The surface this binder covers is a mostly helical patch on a tetratricopeptide repeat protein from Nocardia, where nonpolar side chains lie among polar and charged ones. The binder is a helical miniprotein of 94 residues.

Target sequence: DYYQQALELELEFGNRDSAASTYHQLGTVAQDQRRYEQAEDYYQQALELELEFGNRDSAASTYHQLGTVAQDQRRYEQAEDYYRQALQACLDSRDELRASQLAAVLSRCLTEAGHRDEAFKVLVEATINWRQLTGNFDTETLRLLAELRAQLDEDTVRAVLHGAEPAVAAELTRQLDQPHGP

Starting binder: SEEERRELLAEIREELEEELENIDEMTADEQVDFLRDAMQRLAEAIGGDSLEEALGIAFAVYQRLAERLPDDEEKREELQEVYLEFLEIIVDAN

Here is the predicted structure of the unmutated complex.
């Protein structure tokens, strides 16, 4: 019976999509209680369903939270991997604001891991992408870049900026050399 | 057993779907009580292969009721508290 079978598939499919949301929320509850292994298990269950259903915005959020769980446990390589997947999901869905926010999160994770050159590179790339899409530099990202630049030798800063298009690199350098304030 | 949980869950789903047909006749207080009862019934069926379906039903019921109470902030918060209590029970049990 096509009608019965179609209804059963629709109800089962809807219930599984709803379960992804509940798994994510269970992950949040467990994370708030600092039950990190349990939080990770729930987030992985949510992620599996979110990817199956193509829910890219939800998957980006779940990857982000998995990154924070790993970072809180000082598992920096795992956290970096999750954050990069969250960032990629936001770029794929063209959520530019969230992508910029995730770049900042990833940069902080890399800094905690002692990889300031990579943190600087991630923020430079995000700043360039943001300017290319909006025509403006993001003030918060520029502040973070300036903070990181102050902690890096100039050879490292130059090498990262040389990887960018020369005109954009020059403009970004001028912005970072300006004193704080007007 | 796993099969017993699946049969119980299927029965609960059918009952909740039927009861939700009368949602427009429920007061806000009745909706909060309904959600609490629904969560308690679902908690008895949670485990093994039934967990995913039970969680899906729980969220669907909660969402359906929350959408019906857009003008009653206090009752919406009560619904959310009931749902969070359900989630906490699941976390504590595992």
């Amino acid at each position: 019976d096509y009608y019965q079978q179609a209804l059963e598939l629709e109800l089962e499919f809807g219930n599984r999509d709803s379960a992804a949301s509940t798994y994510h929320q269970l992950g949040t509850v467990a994370q708030d209680q600092r039950r990190y292994e349990q939080a990770e298990d729930y987030y992985q269950q949510a992620l599996e369903l979110e990817l199956e259903f193509g829910n890219r915005d939800s998957a980006a959020s779940t990857y982000h939270q998995l990154g924070t769980v790993a970072q809180d446990q000082r598992r920096y390589e795992q956290a970096e991997d999750y954050y990069r997947q969250a960032l990629q999901a936001c770029l794929d869905s063209r959520d530019e604001l969230r992508a910029s926010q995730l770049a900042a999160v990833l940069s902080r994770c890399l800094t905690e891991a002692g990889h300031r050159d990579e943190a600087f590179k991630v923020l430079v790339e995000a700043t360039i992408n943001w300017r290319q899409l909006t025509g403006n530099f993001d003030t918060e990202t520029l502040r973070l870049l300036a903070e990181l630049r102050a902690q890096l030798d100039e050879d490292t800063v130059r090498a990262v900026l040389h990887g960018a298009e020369p005109a954009v690199a020059a403009e970004l350098t001028r912005q970072l050399d300006q004193p704080h304030g007007p | 057993s796993e099969e017993e949980r699946r049969e119980l869950l299927a029965e609960i789903r059918e009952e909740l779907e039927e009861e939700l047909e009368n949602i427009d006749e429920m007061t806000a207080d009745e909706q909060v009580d309904f959600l609490r009862d629904a969560m308690q019934r679902l908690a008895e069926a949670i485990g093994g292969d039934s967990l995913e379906e039970a969680l899906g039903i729980a969220f669907a019921v909660y969402q359906r009721l929350a959408e019906r109470l857009p003008d009653d902030e206090e009752k919406r918060e009560e619904l959310q508290e009931v749902y969070l209590e359900f989630l906490e029970i699941i976390v504590d049990a595992n």

All structures and binding outcomes here are computed predictions, not laboratory measurements. Each mutant is made from and compared with the baseline, the best design so far. The first baseline is the starting binder, which has no reliable predicted placement on the target.

## Mutant 1

What happens when G56F/Y83L adds a ring to binder helix 3 and removes one from helix 4?

Prediction: The pair is predicted to impair binding. Neither design docks convincingly, so contacts cannot explain the difference. The starting binder stays.

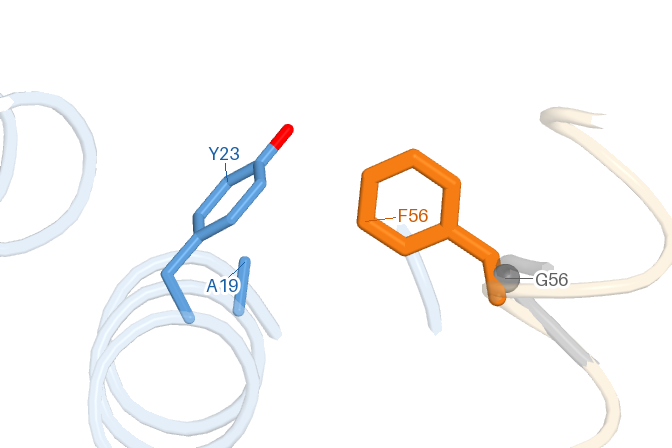
G56F near target A19 and Y23, with the old binder overlaid on the new pose, the old side chain gray, the new one orange and target residues blue. These views use one predicted model apiece and draw its polar contacts as dashes; only those that persist from model to model count as bonds in the text.

## Mutant 2

How does E17D/E88Y fare, shortening an acid in helix 1 and making one in helix 4 aromatic?

Prediction: Predicted binding is weaker. There is still no trustworthy interface from which to read a cause, and both mutations are dropped.

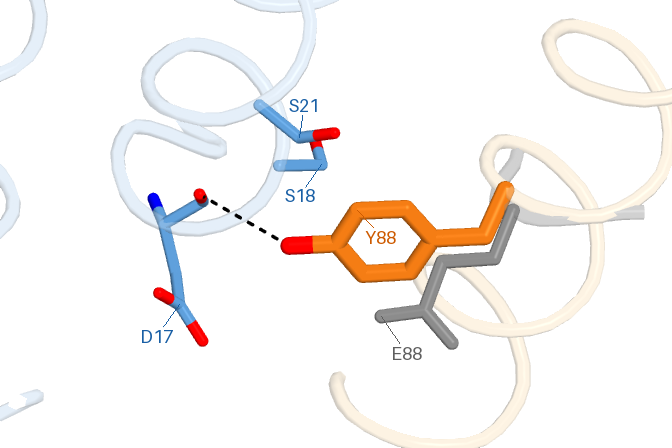
E88Y near target D17, S18 and S21, with the old binder overlaid on the new pose.

## Mutant 3

What follows from E17R/I90V, a charge reversal in helix 1 and a smaller branched residue in helix 4?

Prediction: Predicted binding is improved, and this becomes the baseline. The binder now takes a defined position. Its R17 lies against target E12 and forms a salt bridge, while its V90 meets target L26. Arginine plausibly suits an acidic neighbor that glutamate would repel, but either mutation could be responsible.

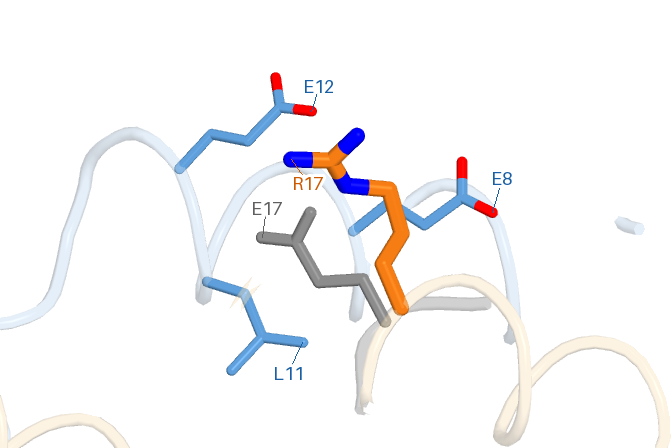
E17R near target E8, L11 and E12, with the old binder overlaid on the new pose.

## Mutant 4

Does removing a charge from helix 4 with E88Q matter?

Prediction: Predicted binding is essentially unchanged. The glutamate only grazes target V29, whereas the glutamine hydrogen-bonds to target Q33, and binder R13 and A60 gain contact with target L11 and E10. However, binder V91 loses its packing against target A30 and backbone hydrogen bond to R35, and binder N94 loses its bond to target Y42. Gains and losses may cancel; the baseline stays.

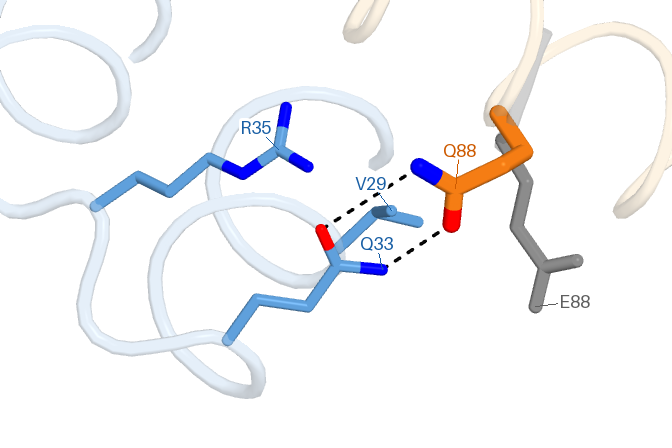
E88Q with target V29, Q33 and R35.

## Mutant 5

What does I57L do by moving a side-chain branch in helix 3?

Prediction: Modelled binding stays about level. The isoleucine has no consistent target partner, the leucine just brushes target N15, and binder N94 loses its hydrogen bond to target Y42. The mutation is not kept.

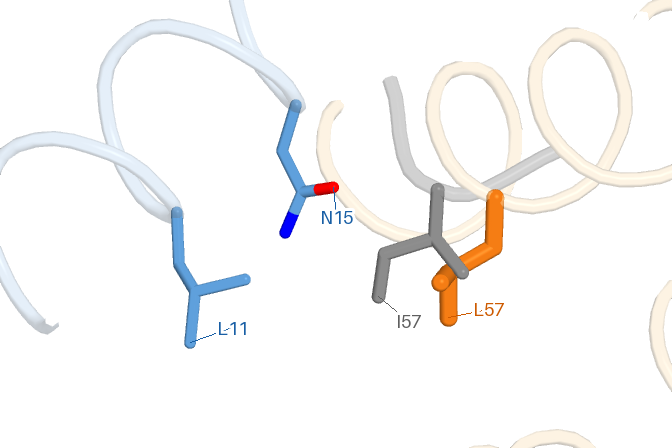
I57L with target L11 and N15.

## Mutant 6

How does A60T/N94K fare, enlarging a helix 3 residue and placing lysine at the binder's end?

Prediction: Predicted binding is greatly reduced. In the baseline, binder A60 lightly touches target L11 and binder N94 hydrogen-bonds to target Y42. The mutant has no dependable placement and is discarded. Crowding by threonine or loss of the asparagine's bond could each contribute.

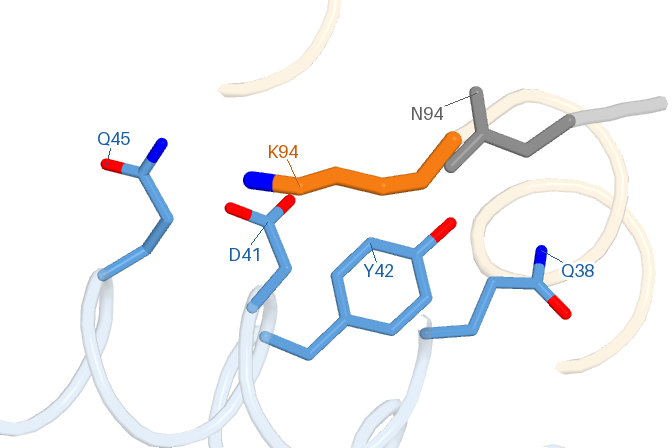
N94K overlaid on the baseline pose, near target Q38, D41, Y42 and Q45.

## Mutant 7

What is the effect of L51E, which trades a hydrophobic residue in helix 3 for an acid?

Prediction: Predicted binding is much stronger, and L51E joins the baseline. Leucine scarcely reaches target Y23, but glutamate both packs against it and hydrogen-bonds to it. A carboxylate can accept a bond from a tyrosine hydroxyl, as leucine cannot. This likely outweighs the loss of the hydrogen bond between binder Y83 and target Q25.

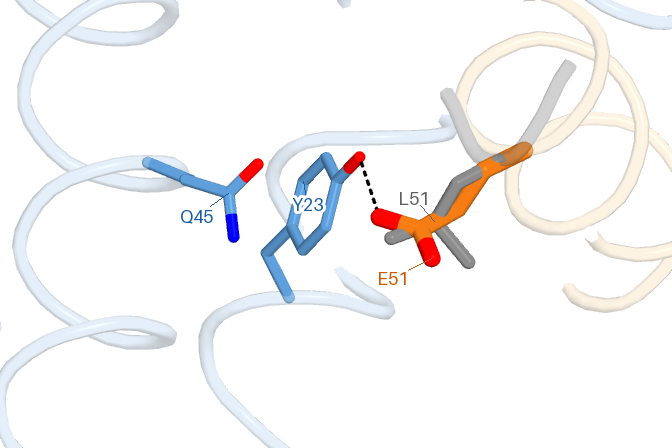
L51E with target Y23 and Q45.

## Mutant 8

What if L55V/A60F shrinks one helix 3 side chain and enlarges another?

Prediction: The combination is predicted to impair binding and is set aside. Binder L55 rests against target T22, Y23 and L26. Valine keeps the backbone hydrogen bond to target T22 but exchanges L26 for A19. Binder F60 reaches target L7, E10 and L11, where alanine has no stable contact, and binder R17 also meets L11. Meanwhile, binder E51 stops packing against target Y23. The added contacts apparently fail to compensate, though the two mutations are not separated here.

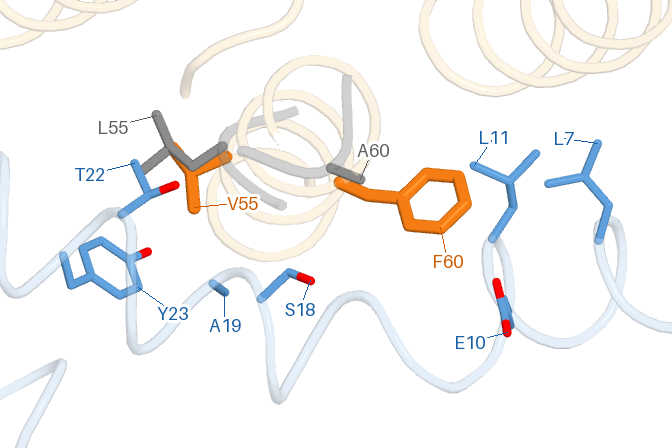
L55V/A60F with target L7, E10, L11, A19, T22 and Y23.

## Mutant 9

How does the binder respond to I57Y/V91H, which puts rings into helices 3 and 4?

Prediction: Predicted binding falls sharply, so the baseline stands. Binder I57 has no regular target contact, but V91 nestles against target V29, A30 and R35, with backbone hydrogen bonds to R35 and Q38. The mutant cannot be placed reliably. A larger, more polar histidine may fit that niche poorly, although the tyrosine could also be at fault.

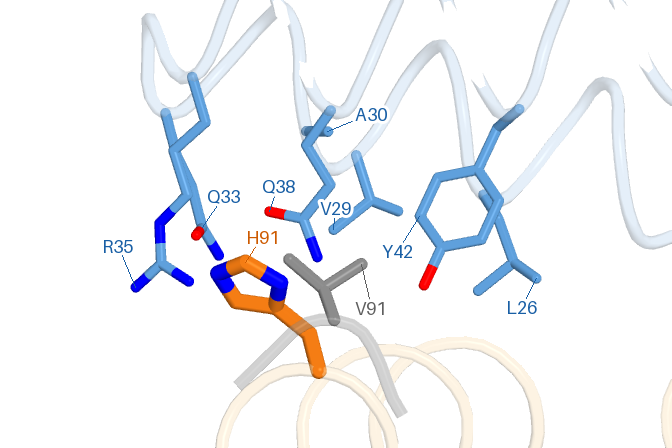
V91H overlaid on the baseline pose, near target V29, A30, R35 and Q38.

## Mutant 10

What comes of L87M/N94D, with methionine in helix 4 and aspartate at the binder's end?

Prediction: Predicted binding is far weaker, and neither mutation is kept. Binder L87 sits against target Q25, L26 and V29, while binder N94 skims target Q38 and Y42. After the change, no convincing docking remains. Flexible methionine may pack less snugly, or the extra charge may be unwelcome.

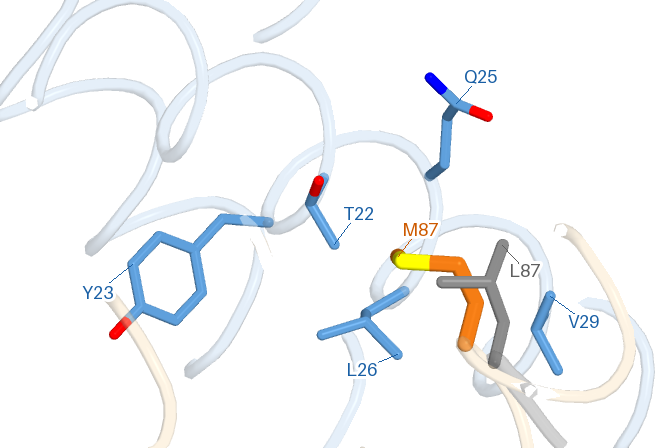
L87M overlaid on the baseline pose, near target Q25, L26 and V29.

## Mutant 11

What happens when R17Y/E53L removes a charge from each of helices 1 and 3?

Prediction: There is no clear change in predicted binding, and the baseline stays. Neither arginine nor tyrosine at binder position 17 holds a steady contact, so the earlier salt bridge seems dispensable by now. Binder L53 grazes target N15, where glutamate has no lasting partner. Binder I57 gains a backbone hydrogen bond to that asparagine, while binder E52 loses its packing against target R16.

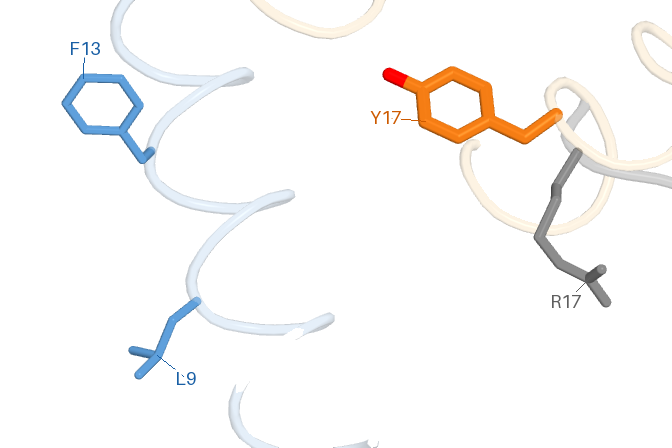
R17Y with target L9 and F13.

## Mutant 12

How does R13F/G56Y fare, with aromatic residues in helices 1 and 3?

Prediction: It is predicted to impair binding severely and is dropped. Binder position 13 trades faint contacts with target E10 and F13 for one with Q5. Binder G56 lies just within reach of target N15, S18 and A19, and tyrosine there presses against A19. The binder shifts: its E88 meets target V29, but its E51 loses both interactions with target Y23 and its E52 stops packing against target R16. Tyrosine may need more room than glycine leaves, consistent with mutant 1, though neither case isolates position 56.

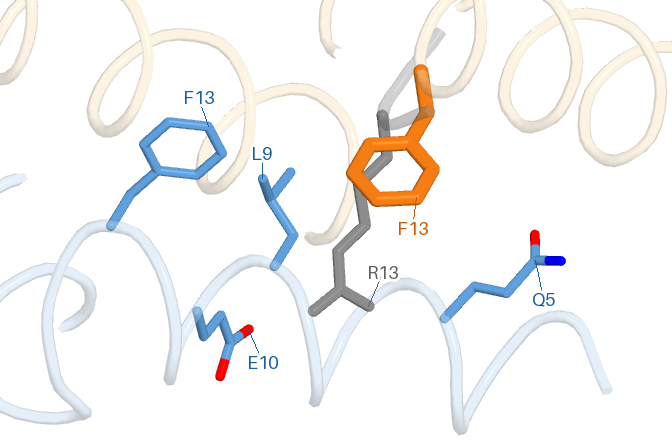
R13F with target Q5, L9, E10 and F13.

## Mutant 13

What results from F59G/E88Q, which deletes a ring in helix 3 and revisits the glutamine in helix 4?

Prediction: The pair is predicted to improve binding, and both mutations enter the baseline. Binder F59 packs against target S18 and S21, whereas glycine only brushes S18 and T22. Binder position 88 goes from glancing contacts to a hydrogen bond with target Q33. Packing is lost between binder E52 and target R16, and between binder Y83 and target Q25.

E88Q alone is neutral in mutant 4, hinting that removing the ring helps the helices settle together. That comparison uses a different baseline, however, so the credit remains uncertain.

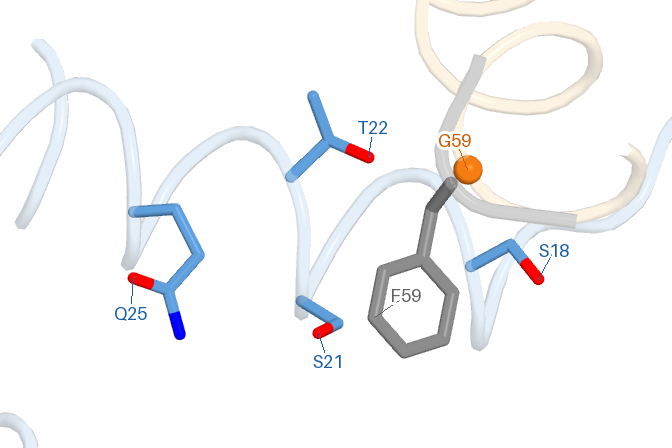
F59G with target S18, S21, T22 and Q25.

## Mutant 14

What does E19F/L84K do, adding a ring to helix 1 and a positive charge to helix 4?

Prediction: Predicted binding is about the same. Neither binder position engages the target consistently before or after, which probably explains the indifference. The baseline is retained.

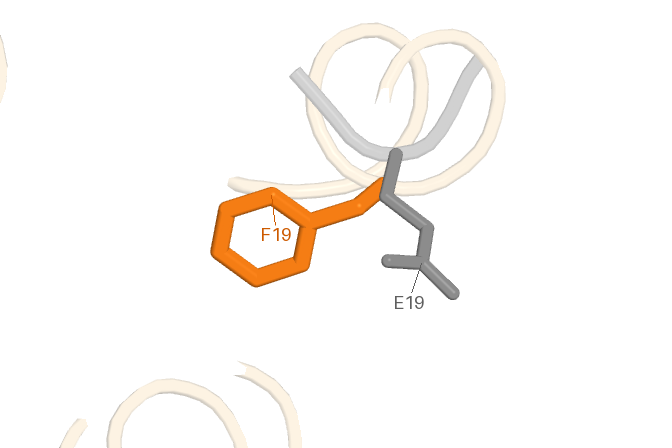
E19F, with no target residue close enough to be drawn.

## Mutant 15

How does A60F in helix 3 behave on its own?

Prediction: Predicted binding is sharply reduced, so alanine stays. It lightly touches target L7, E10 and S18, while phenylalanine lodges against L11 and G14. The binder moves, its L20 losing contact with target L7 and its E51 losing both packing and hydrogen bonding with target Y23. The ring seems to act as a wedge, gaining local contact at the expense of the wider interface.

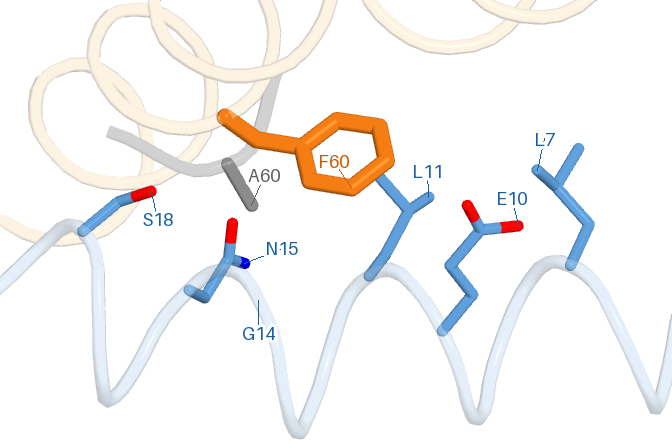
A60F with target L7, E10, L11, G14 and S18.

## Mutant 16

What if that ring is combined with a nearby leucine in I57L/A60F?

Prediction: Predicted binding is much weaker than the baseline's, and the pair is rejected. In the baseline, binder I57 now packs against target L11, and binder A60 makes only light contacts. The mutant has no reliable placement. A60F is damaging enough alone to be the likely cause, and leucine does not rescue it.

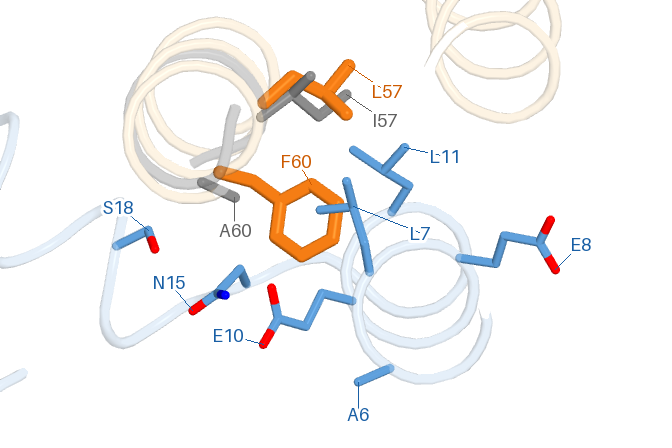
I57L/A60F overlaid on the baseline pose, near target L7, E10, L11, N15 and S18.

## What the target wants

The best design is mutant 13, carrying E17R/L51E/F59G/E88Q/I90V. Its predicted binding is far stronger than the starting binder's, and its interface is modelled with confidence.

Final binder: SEEERRELLAEIREELREELENIDEMTADEQVDFLRDAMQRLAEAIGGDSEEEALGIAGAVYQRLAERLPDDEEKREELQEVYLEFLQIVVDAN

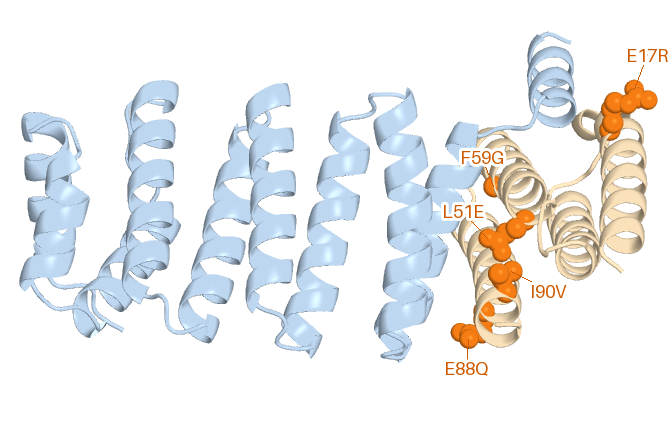
The final complex, with the target pale blue, the binder pale orange and side chains that differ from the start as orange spheres.

The predictions favor an interface carried by binder helices 3 and 4, with aliphatic side chains at its center. Binder L55, L87 and V90 gather around target L26, and binder V91 fits against target V29, A30 and R35. Nearby, binder L20 and R64 cover target L7, while binder R13 and I57 cover target L11.

Around this center, the predictions favor matched polar partners. The best supported is glutamate at binder position 51, hydrogen-bonded to target Y23. In the final model, binder Y83, Q88 and N94 also hydrogen-bond to target T22, Q33 and Y42, respectively, and binder E52, R64 and D92 form salt bridges with target R16, E10 and R35. None of these others is shown to help on its own.

Small residues appear preferable along the middle of helix 3: alanine at 60 and, less certainly, glycine at 56 and 59. The clearest thing to avoid is bulk that displaces the binder and separates its E51 from target Y23. Replacing binder L55, L87, V91 or N94 also accompanies weaker predicted binding, though always alongside another mutation.